# Side-chain swaps in a nanobody against a ribosomal subunit interface protein

The target was the ribosomal subunit interface protein from Flavobacteriales: MQININTDNHIEGAGRIENYFSEVLHNALKRFEDKITSLEVYLGDENADKTKGADKRCTIEARVNGMNPLAVTNHAESVEFAIKGAADKMKHLLEHTFDKIRTH

The starting binder was a nanobody (VHH) of 123 residues: QVQLQESGGGLVQAGGSLRLSCTTSGFTSSISGVSWFRQAPGEEREFVGAIYTLGSITDYADSVKGRFTISRDNAKNTFYLQMNSLKTEDTAVYYCAAIRLTLSGKLRAYYYWGQGTQVTVSS

Folding the sequences together gives this model.
Amino acid sequence: MQININTDNHIEGAGRIENYFSEVLHNALKRFEDKITSLEVYLGDENADKTKGADKRCTIEARVNGMNPLAVTNHAESVEFAIKGAADKMKHLLEHTFDKIRTH
Amino acid sequence: QVQLQESGGGLVQAGGSLRLSCTTSGFTSSISGVSWFRQAPGEEREFVGAIYTLGSITDYADSVKGRFTISRDNAKNTFYLQMNSLKTEDTAVYYCAAIRLTLSGKLRAYYYWGQGTQVTVSS
């Protein structure tokens, strides 16, 4: 399962931050890692001047073997919780998807 | 104002153990993690390891894997670096740094540095 996180290449320790979030995603989606070919992670800030409320956005696009891509979006007050919440939404979407198509 | 203070440095013989503490204060929001760095005289600052608050994920430089352990006291704003099997090459000033991630058009990491604590490993 390949994970691509769209970050600013100019941040100090960018590789370590990408590894951190990749491990968060691996841990959350471990059950499906052999079915997912790639994850694309898109981050946004809907209100950059204010840190109150759920203004950080994370969209995860999953490329799943033999299926059209799946996507989820989550908003939170921090980048970490935006990513974690989106990962949890993707996990539930995958559980629902594969539980629906199981024949045994 | 965000403040970090290291403690627990000192003189220790090779093969010995030492535990450093990093106390954090003044944060108005959650930090993303704490990193430990070290700097020997005349050398560049070297990454030692980190603990990230989400998922309690740890990362270590190859030179310290298996010997150093980073942990957090959830009841306190304190992070620890347990150093075992110390070598003379581990002699350095050790810094803790808090990581805060922000998103203002782009993902950015801000590092908040402590003052440092001296660790000296004698043969």
């Amino acid at each position: 399962m390949q994970i691509n996180i769209n970050t600013d290449n100019h941040i100090e320790g960018a590789g370590r931050i990408e590894n951190y979030f990749s491990e968060v995603l691996h841990n959350a989606l471990k059950r499906f890692e052999d079915k997912i070919t790639s994850l694309e992670v898109y981050l946004g800030d809907e209100n950059a001047d204010k840190t109150k409320g759920a203004d950080k956005r994370c969209t995860i696009e999953a490329r799943v073997n033999g299926m059209n891509p799946l996507a989820v979006t989550n908003h939170a007050e921090s980048v970490e919780f935006a990513i974690k919440g989106a990962a949890d939404k993707m996990k539930h979407l995958l559980e629902h998807t594969f539980d629906k198509i199981r024949t045994h | 104002q965000v403040q970090l203070q290291e403690s627990g440095g000192g003189l220790v013989q090779a093969g010995g153990s030492l535990r450093l503490s990093c106390t954090t204060s003044g944060f108005t929001s959650s930090i993303s993690g704490v990193s430990w760095f070290r700097q020997a005289p005349g050398e560049e600052r070297e990454f030692v390891g980190a603990i990230y608050t989400l998922g309690s994920i740890t990362d270590y430089a190859d030179s310290v894997k298996g010997r150093f352990t980073i942990s957090r006291d959830n009841a306190k704003n304190t992070f620890y670096l347990q150093m075992n099997s110390l070598k003379t090459e581990d002699t350095a000033v050790y810094y803790c740094a808090a990581i805060r991630l922000t998103l203002s058009g782009k993902l950015r990491a801000y590092y908040y540095w402590g003052q440092g604590t001296q660790v000296t490993v004698s043969s």

Residues are numbered sequentially along each chain, without an antibody scheme. The site lay mainly on target helices, where Ile17, Tyr20, Phe21, Val24 and Val79 offered nonpolar surface among the charged Arg16, Glu23, Glu80 and Lys84. It extended onto a target strand carrying Leu43, Gly44 and Asp45.

All structures and outcomes here were computed, and none was measured in an experiment. Each trial made swaps in the best binder so far, called the parent, and was judged against it.

## Leu103 to methionine, Lys106 to glutamate

Once methionine stood in place of Leu103 and glutamate in place of Lys106, the binder was predicted to hold the target more loosely. In the parent's CDR3, Leu103 lay against the target's strand, Lys56 and Val79, while Lys106 touched target Asp8. Glutamate may have repelled that aspartate, but the variant had no reliable pose to test this against, and it was discarded.

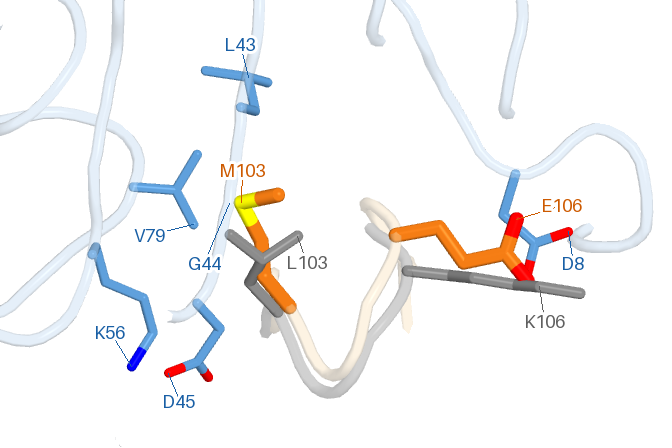
Methionine in place of Leu103 and glutamate in place of Lys106 near target Asp8, Leu43 and Val79, with old side chains gray, new ones orange and target residues blue. Here and below, any dashes link polar atoms that lie close in one sampled model; some don't hold up in repeat predictions, and the text doesn't count them.

## Tyr52 to isoleucine, Leu54 to valine

Owing to isoleucine in place of Tyr52 and valine in place of Leu54, the modelled complex weakened greatly. In CDR2, Tyr52 had rested on target Ile17 and Tyr20. Leu54 had touched target Tyr20, Val24, Glu80 and Lys84, with a backbone hydrogen bond to Tyr20. The smaller, beta-branched replacements perhaps could not span this surface, though their placement was uncertain. The parent stayed.

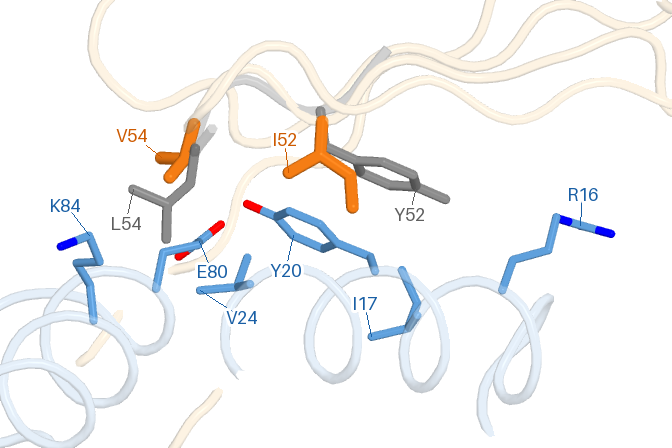
Isoleucine in place of Tyr52 and valine in place of Leu54, overlaid on the parent's pose near target Ile17, Tyr20 and Val24.

## Ser30 to glycine, Ser32 to alanine

Here glycine in place of Ser30 and alanine in place of Ser32 raised predicted binding. In CDR1, Ser30 had lacked a steady contact, whereas Gly30 grazed target Glu80. Ala32 exchanged the serine's hydrogen bond to Glu80 for simple packing. That bond was apparently dispensable, perhaps because water could satisfy the glutamate equally well. Neither swap could be credited alone, and both were carried forward.

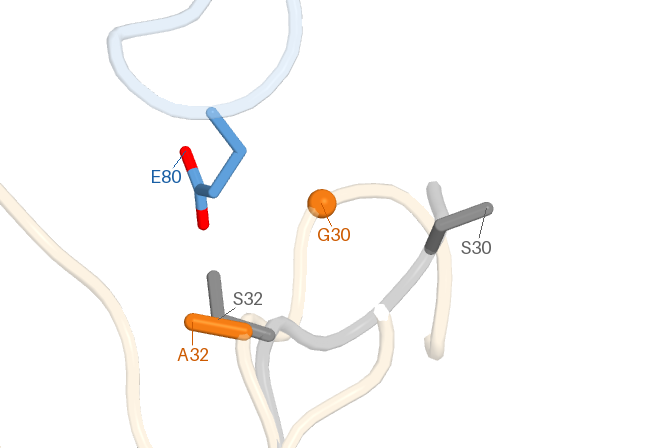
Glycine in place of Ser30 and alanine in place of Ser32 near target Glu80, with the old binder overlaid on the new pose.

## Ala32 to valine, Tyr52 to leucine

Valine in place of Ala32, with leucine in place of Tyr52, seemed to hurt predicted binding badly. Valine added bulk where alanine had met target Glu80, and leucine removed the aromatic ring beside target Ile17 and Tyr20. Either could have spoiled the fit, but no dependable pose emerged, and neither was kept.

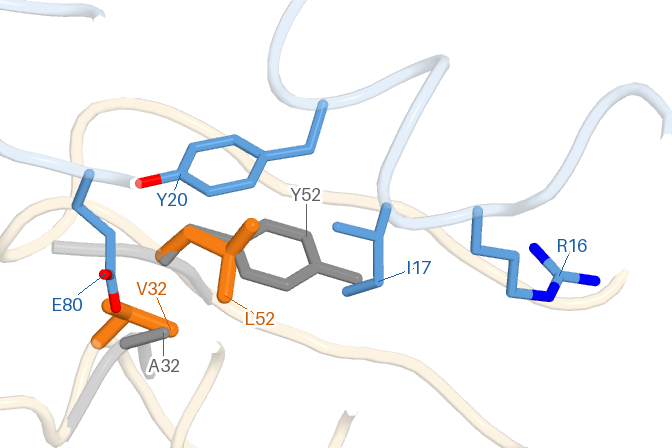
Valine in place of Ala32 and leucine in place of Tyr52, overlaid on the parent's pose near target Tyr20 and Glu80.

## Tyr52 to lysine, Leu54 to proline

With lysine in place of Tyr52 and proline in place of Leu54, computed binding was far worse. Both original residues had leaned on target Tyr20, and the new contacts were unresolved. Lysine brought charge to a largely nonpolar patch, while proline's constrained backbone may have disturbed the loop and its hydrogen bond. The parent was retained.

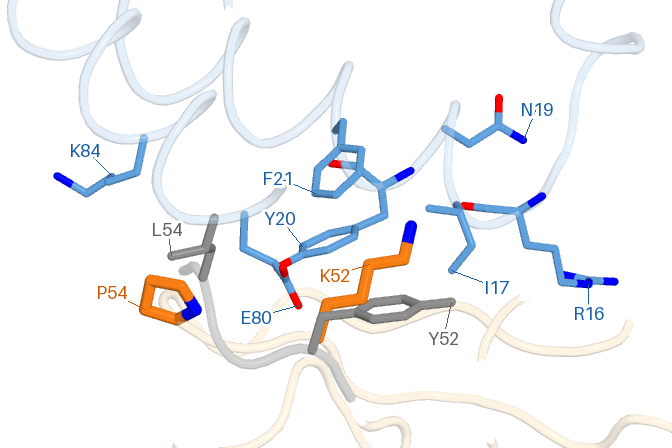
Lysine in place of Tyr52 and proline in place of Leu54, overlaid on the parent's pose near target Ile17, Tyr20 and Glu80.

## Gly30 to leucine, Ile57 to tryptophan

Once the binder carried leucine in place of Gly30 and tryptophan in place of Ile57, it was expected to bind much more loosely. Gly30 had only brushed target Glu80, but Ile57 in CDR2 had sat against target Tyr20, Glu23 and Val24. Both swaps added considerable volume, so crowding was plausible, although the variant could not be placed reliably. It was dropped.

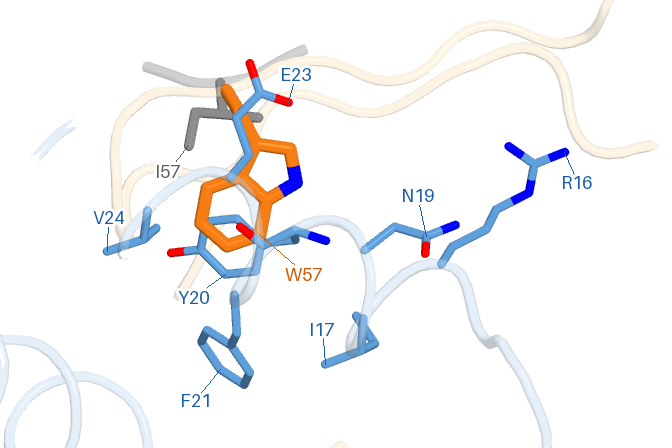
Tryptophan in place of Ile57, overlaid on the parent's pose near target Tyr20, Glu23 and Val24.

## Leu54 to tyrosine, Leu103 to glutamate

Owing to tyrosine in place of Leu54 and glutamate in place of Leu103, the predicted complex weakened sharply. Leu54 had reached from target Tyr20 and Val24 to Glu80 and Lys84, a space possibly too tight for tyrosine. Leu103 had covered target Leu43, Gly44 and Val79, where burying a carboxylate would probably be costly. No trustworthy pose distinguished these explanations, and the parent stood.

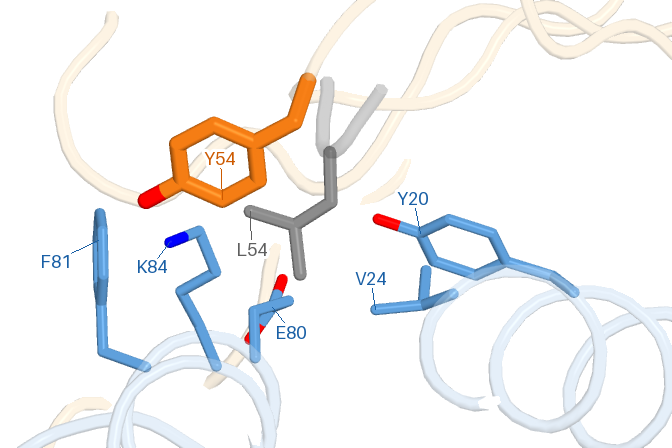
Tyrosine in place of Leu54, overlaid on the parent's pose near target Val24, Glu80 and Lys84.

## Tyr52 to tryptophan, Leu101 to lysine

Here tryptophan in place of Tyr52 and lysine in place of Leu101 lowered predicted binding steeply. Leu101 in CDR3 had contacted target Ile17, Phe21 and Glu80, and a charge may have suited the first two poorly despite the nearby acid. Tryptophan kept an aromatic ring for target Ile17 and Tyr20, but a larger one. The variant's geometry remained uncertain, and it was set aside.

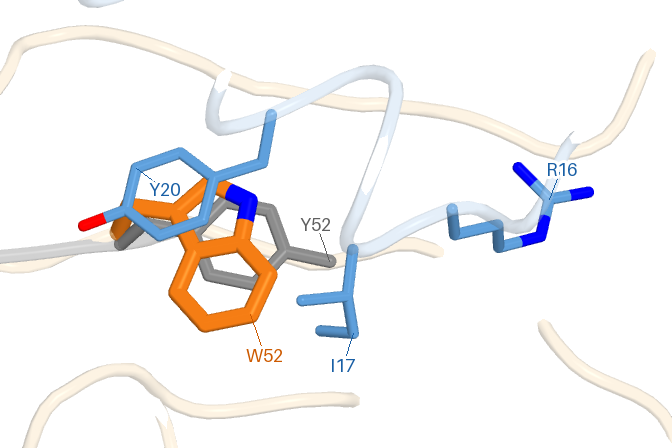
Tryptophan in place of Tyr52, overlaid on the parent's pose near target Arg16, Ile17 and Tyr20.

## Val34 to isoleucine, Lys106 to glycine

Isoleucine in place of Val34, with glycine in place of Lys106, seemed to help modelled binding. Binder position 34 made no steady target contact before or after. Lys106 had formed a salt bridge with target Glu12 in this parent, whereas Gly106 merely skimmed target Thr7 and Asn9. Elsewhere, binder Ala32 gained a backbone hydrogen bond to target Glu80. The benefit may therefore have come indirectly, through loop shape or internal packing. Both swaps entered the parent.

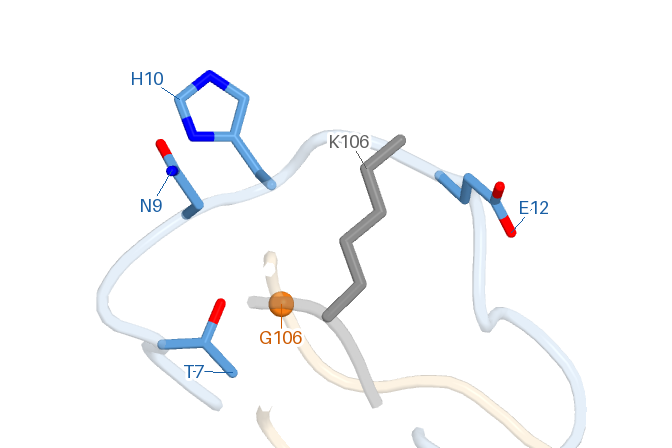
Glycine in place of Lys106 near target Thr7, Asn9 and Glu12.

## Leu54 to arginine, Ile57 to valine

With arginine in place of Leu54 and valine in place of Ile57, predicted binding was much worse. The original pair had shared target Tyr20 and Val24. Arginine may have been too long or been repelled by target Lys84, and valine offered less nonpolar surface. The new contacts could not be established, and the swaps were abandoned.

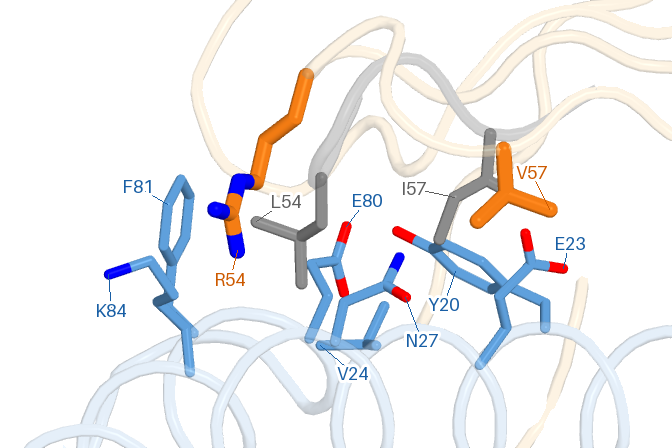
Arginine in place of Leu54 and valine in place of Ile57, overlaid on the parent's pose near target Tyr20, Val24 and Lys84.

## Ala32 to serine, Leu101 to phenylalanine

Once serine stood in place of Ala32 and phenylalanine in place of Leu101, the binder was predicted to bind more loosely. Ser32 made a hydrogen bond to target Glu80, replacing alanine's packing and backbone bond. Phe101 kept leucine's contacts with target Ile17, Phe21 and Val79 and added Tyr20. However, binder Tyr52 lost target Ile17, and binder Leu54 lost both its packing and its backbone bond with Tyr20. These losses may have outweighed the gain, and the parent remained.

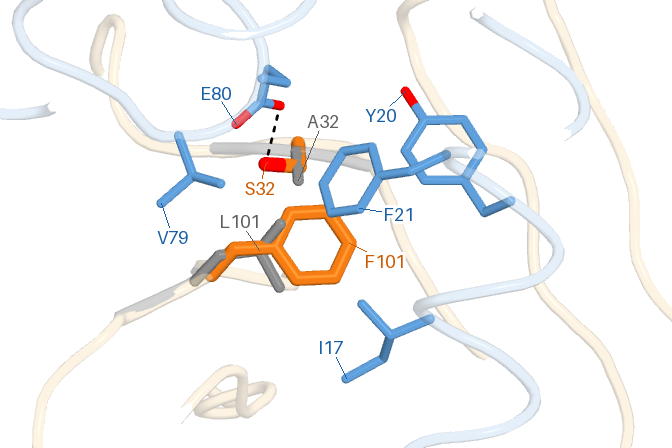
Serine in place of Ala32 and phenylalanine in place of Leu101 near target Tyr20, Phe21 and Glu80.

## Ile57 to glutamate, Arg108 to tyrosine

Owing to glutamate in place of Ile57 and tyrosine in place of Arg108, the computed complex became far weaker. Arg108 had scarcely reached target Ile11, while Ile57 had covered target Tyr20, Glu23 and Val24. A glutamate there might have sacrificed nonpolar packing and repelled Glu23, though no firm pose showed this. Neither swap was retained.

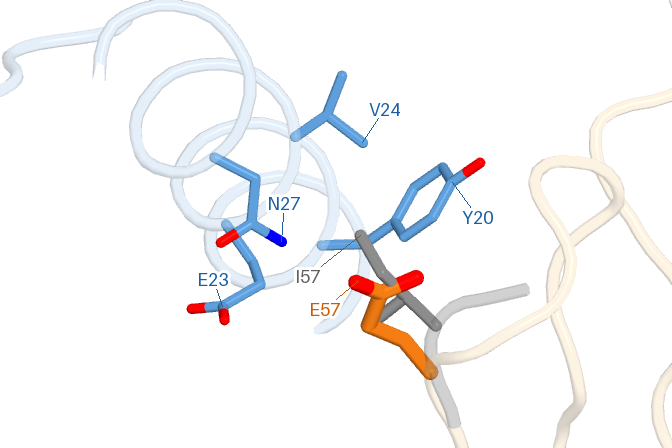
Glutamate in place of Ile57 near target Tyr20, Glu23 and Val24.

## Leu101 to phenylalanine, Tyr110 to aspartate

Here phenylalanine in place of Leu101 and aspartate in place of Tyr110 raised predicted binding. Phe101 again added target Tyr20 to its contacts with Ile17, Phe21 and Val79, while neither residue at binder position 110 touched the target steadily. Binder Ala32 and Leu54 lost their backbone hydrogen bonds, and binder Tyr52 lost target Ile17.

The same phenylalanine had fared worse alongside Ser32, so the accompanying swap mattered. Serine may have been harmful, or aspartate helpful in a way the contacts did not explain. Phe101 and Asp110 were carried forward together.

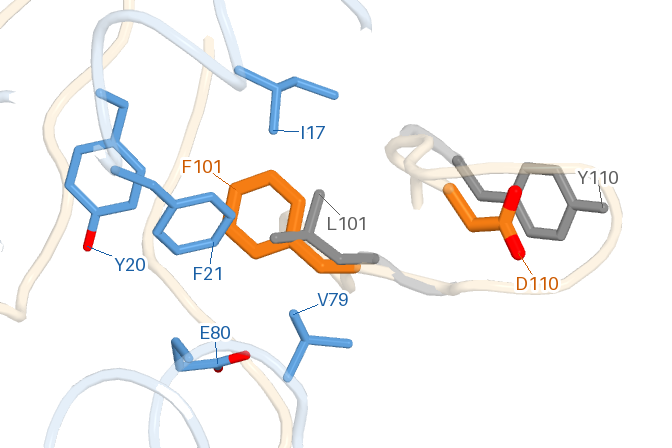
Phenylalanine in place of Leu101 and aspartate in place of Tyr110, shown with target Ile17, Tyr20, Phe21 and Val79.

## Ile57 to leucine, Arg108 to phenylalanine

Leucine in place of Ile57, with phenylalanine in place of Arg108, seemed to hurt computed binding. Leu57 still met target Tyr20 and Glu23 but lost Val24, while Phe108, like the arginine, only grazed target Ile17. Isoleucine's branching may have fitted the helix better, although losing the arginine's charge could also have mattered. The parent was kept.

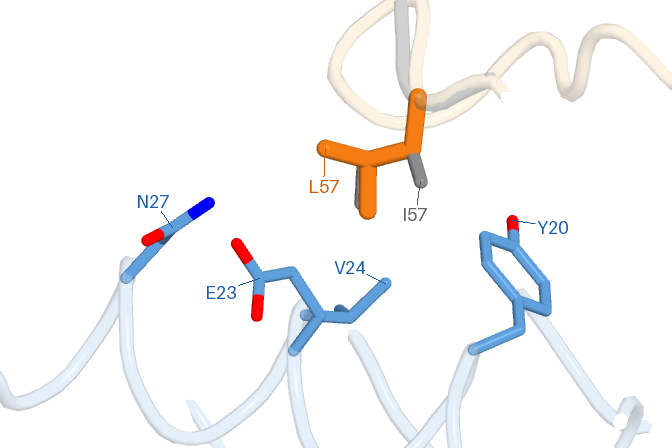
Leucine in place of Ile57 near target Tyr20, Glu23 and Val24.

## Phe101 to alanine, Leu107 to tyrosine

With alanine in place of Phe101 and tyrosine in place of Leu107, modelled binding was far worse. Both CDR3 residues had pressed against target Ile17 and Phe21, with Phe101 also reaching Tyr20 and Val79. Alanine probably left much of that patch uncovered, and tyrosine may not have fitted leucine's space. The variant lacked a credible pose and was discarded.

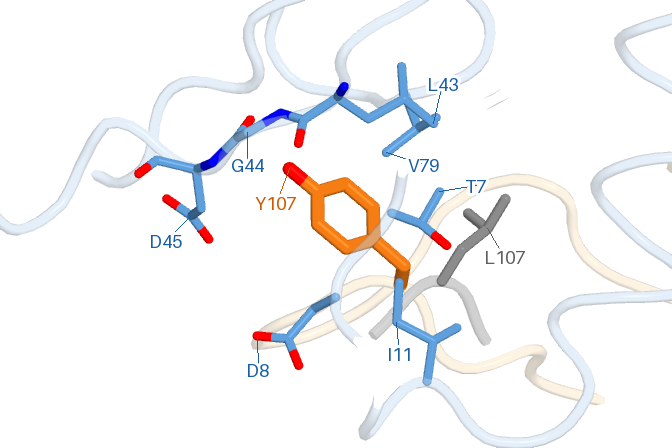
Tyrosine in place of Leu107, shown with target Thr7, Leu43 and Val79.

## Ala32 to arginine, Leu107 to phenylalanine

Once it carried arginine in place of Ala32 and phenylalanine in place of Leu107, the binder was expected to hold the target far more loosely. Ala32 had lightly touched target Glu80, and Leu107 had nestled against target Ile17 and Phe21. Added bulk may have outweighed any attraction between arginine and Glu80, but the new arrangement was uncertain. The parent was unchanged.

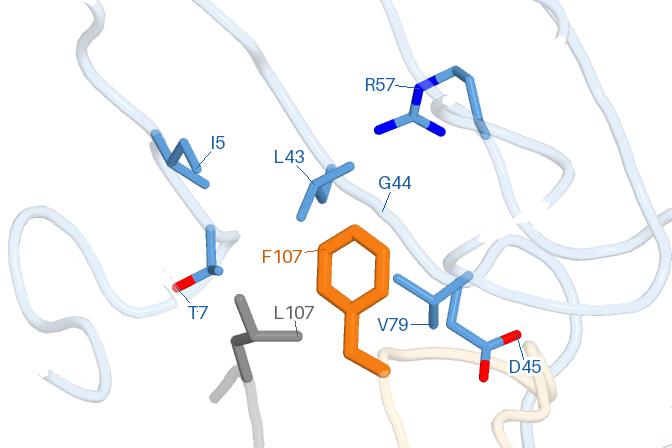
Phenylalanine in place of Leu107, overlaid on the parent's pose near target Ile5, Thr7 and Leu43.

## The resulting design and what the target favored

The best design combined Gly30, Ala32, Ile34, Phe101, Gly106 and Asp110: QVQLQESGGGLVQAGGSLRLSCTTSGFTSGIAGISWFRQAPGEEREFVGAIYTLGSITDYADSVKGRFTISRDNAKNTFYLQMNSLKTEDTAVYYCAAIRFTLSGGLRADYYWGQGTQVTVSS

It was predicted to bind far better than the starting nanobody, with moderate confidence in its modelled interface.

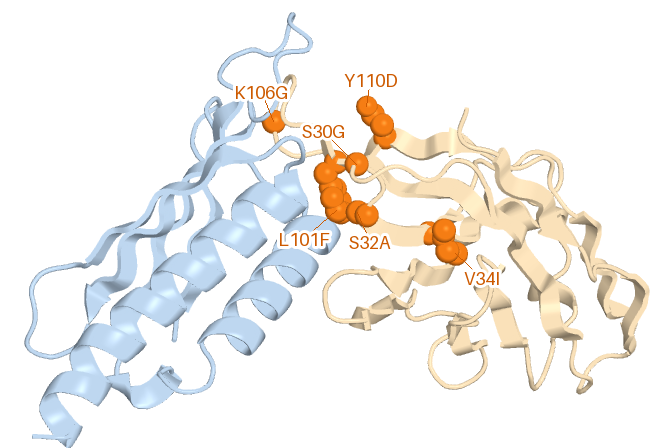
The whole final complex, with the target pale blue, the binder pale orange and side chains that differ from the start as orange spheres.

The predictions favored closely fitted nonpolar side chains in CDR2 and CDR3. In CDR3, phenylalanine at 101, where leucine had also served, covered target Ile17, Tyr20, Phe21 and Val79. Binder Leu107 shared Ile17 and Phe21, and binder Leu103 joined Val79 to the target strand. In CDR2, the preferred residues were Tyr52 against target Tyr20, Leu54 against target Val24, Glu80 and Lys84, and Ile57 against target Tyr20, Glu23 and Val24. Binder Phe47 and Asp59, neither of them varied, met target Arg16, the aspartate through a salt bridge.

Around this core, the predictions favored small residues at binder positions 30, 32 and 106, even at the cost of a hydrogen bond or salt bridge. They disfavored variants that put charge at 52, 54, 57, 101 or 103, larger rings at 52, 54, 57 or 107, or smaller side chains at 52, 54, 57 or 101. Because the swaps always came in pairs, each preference at a single position remained an inference.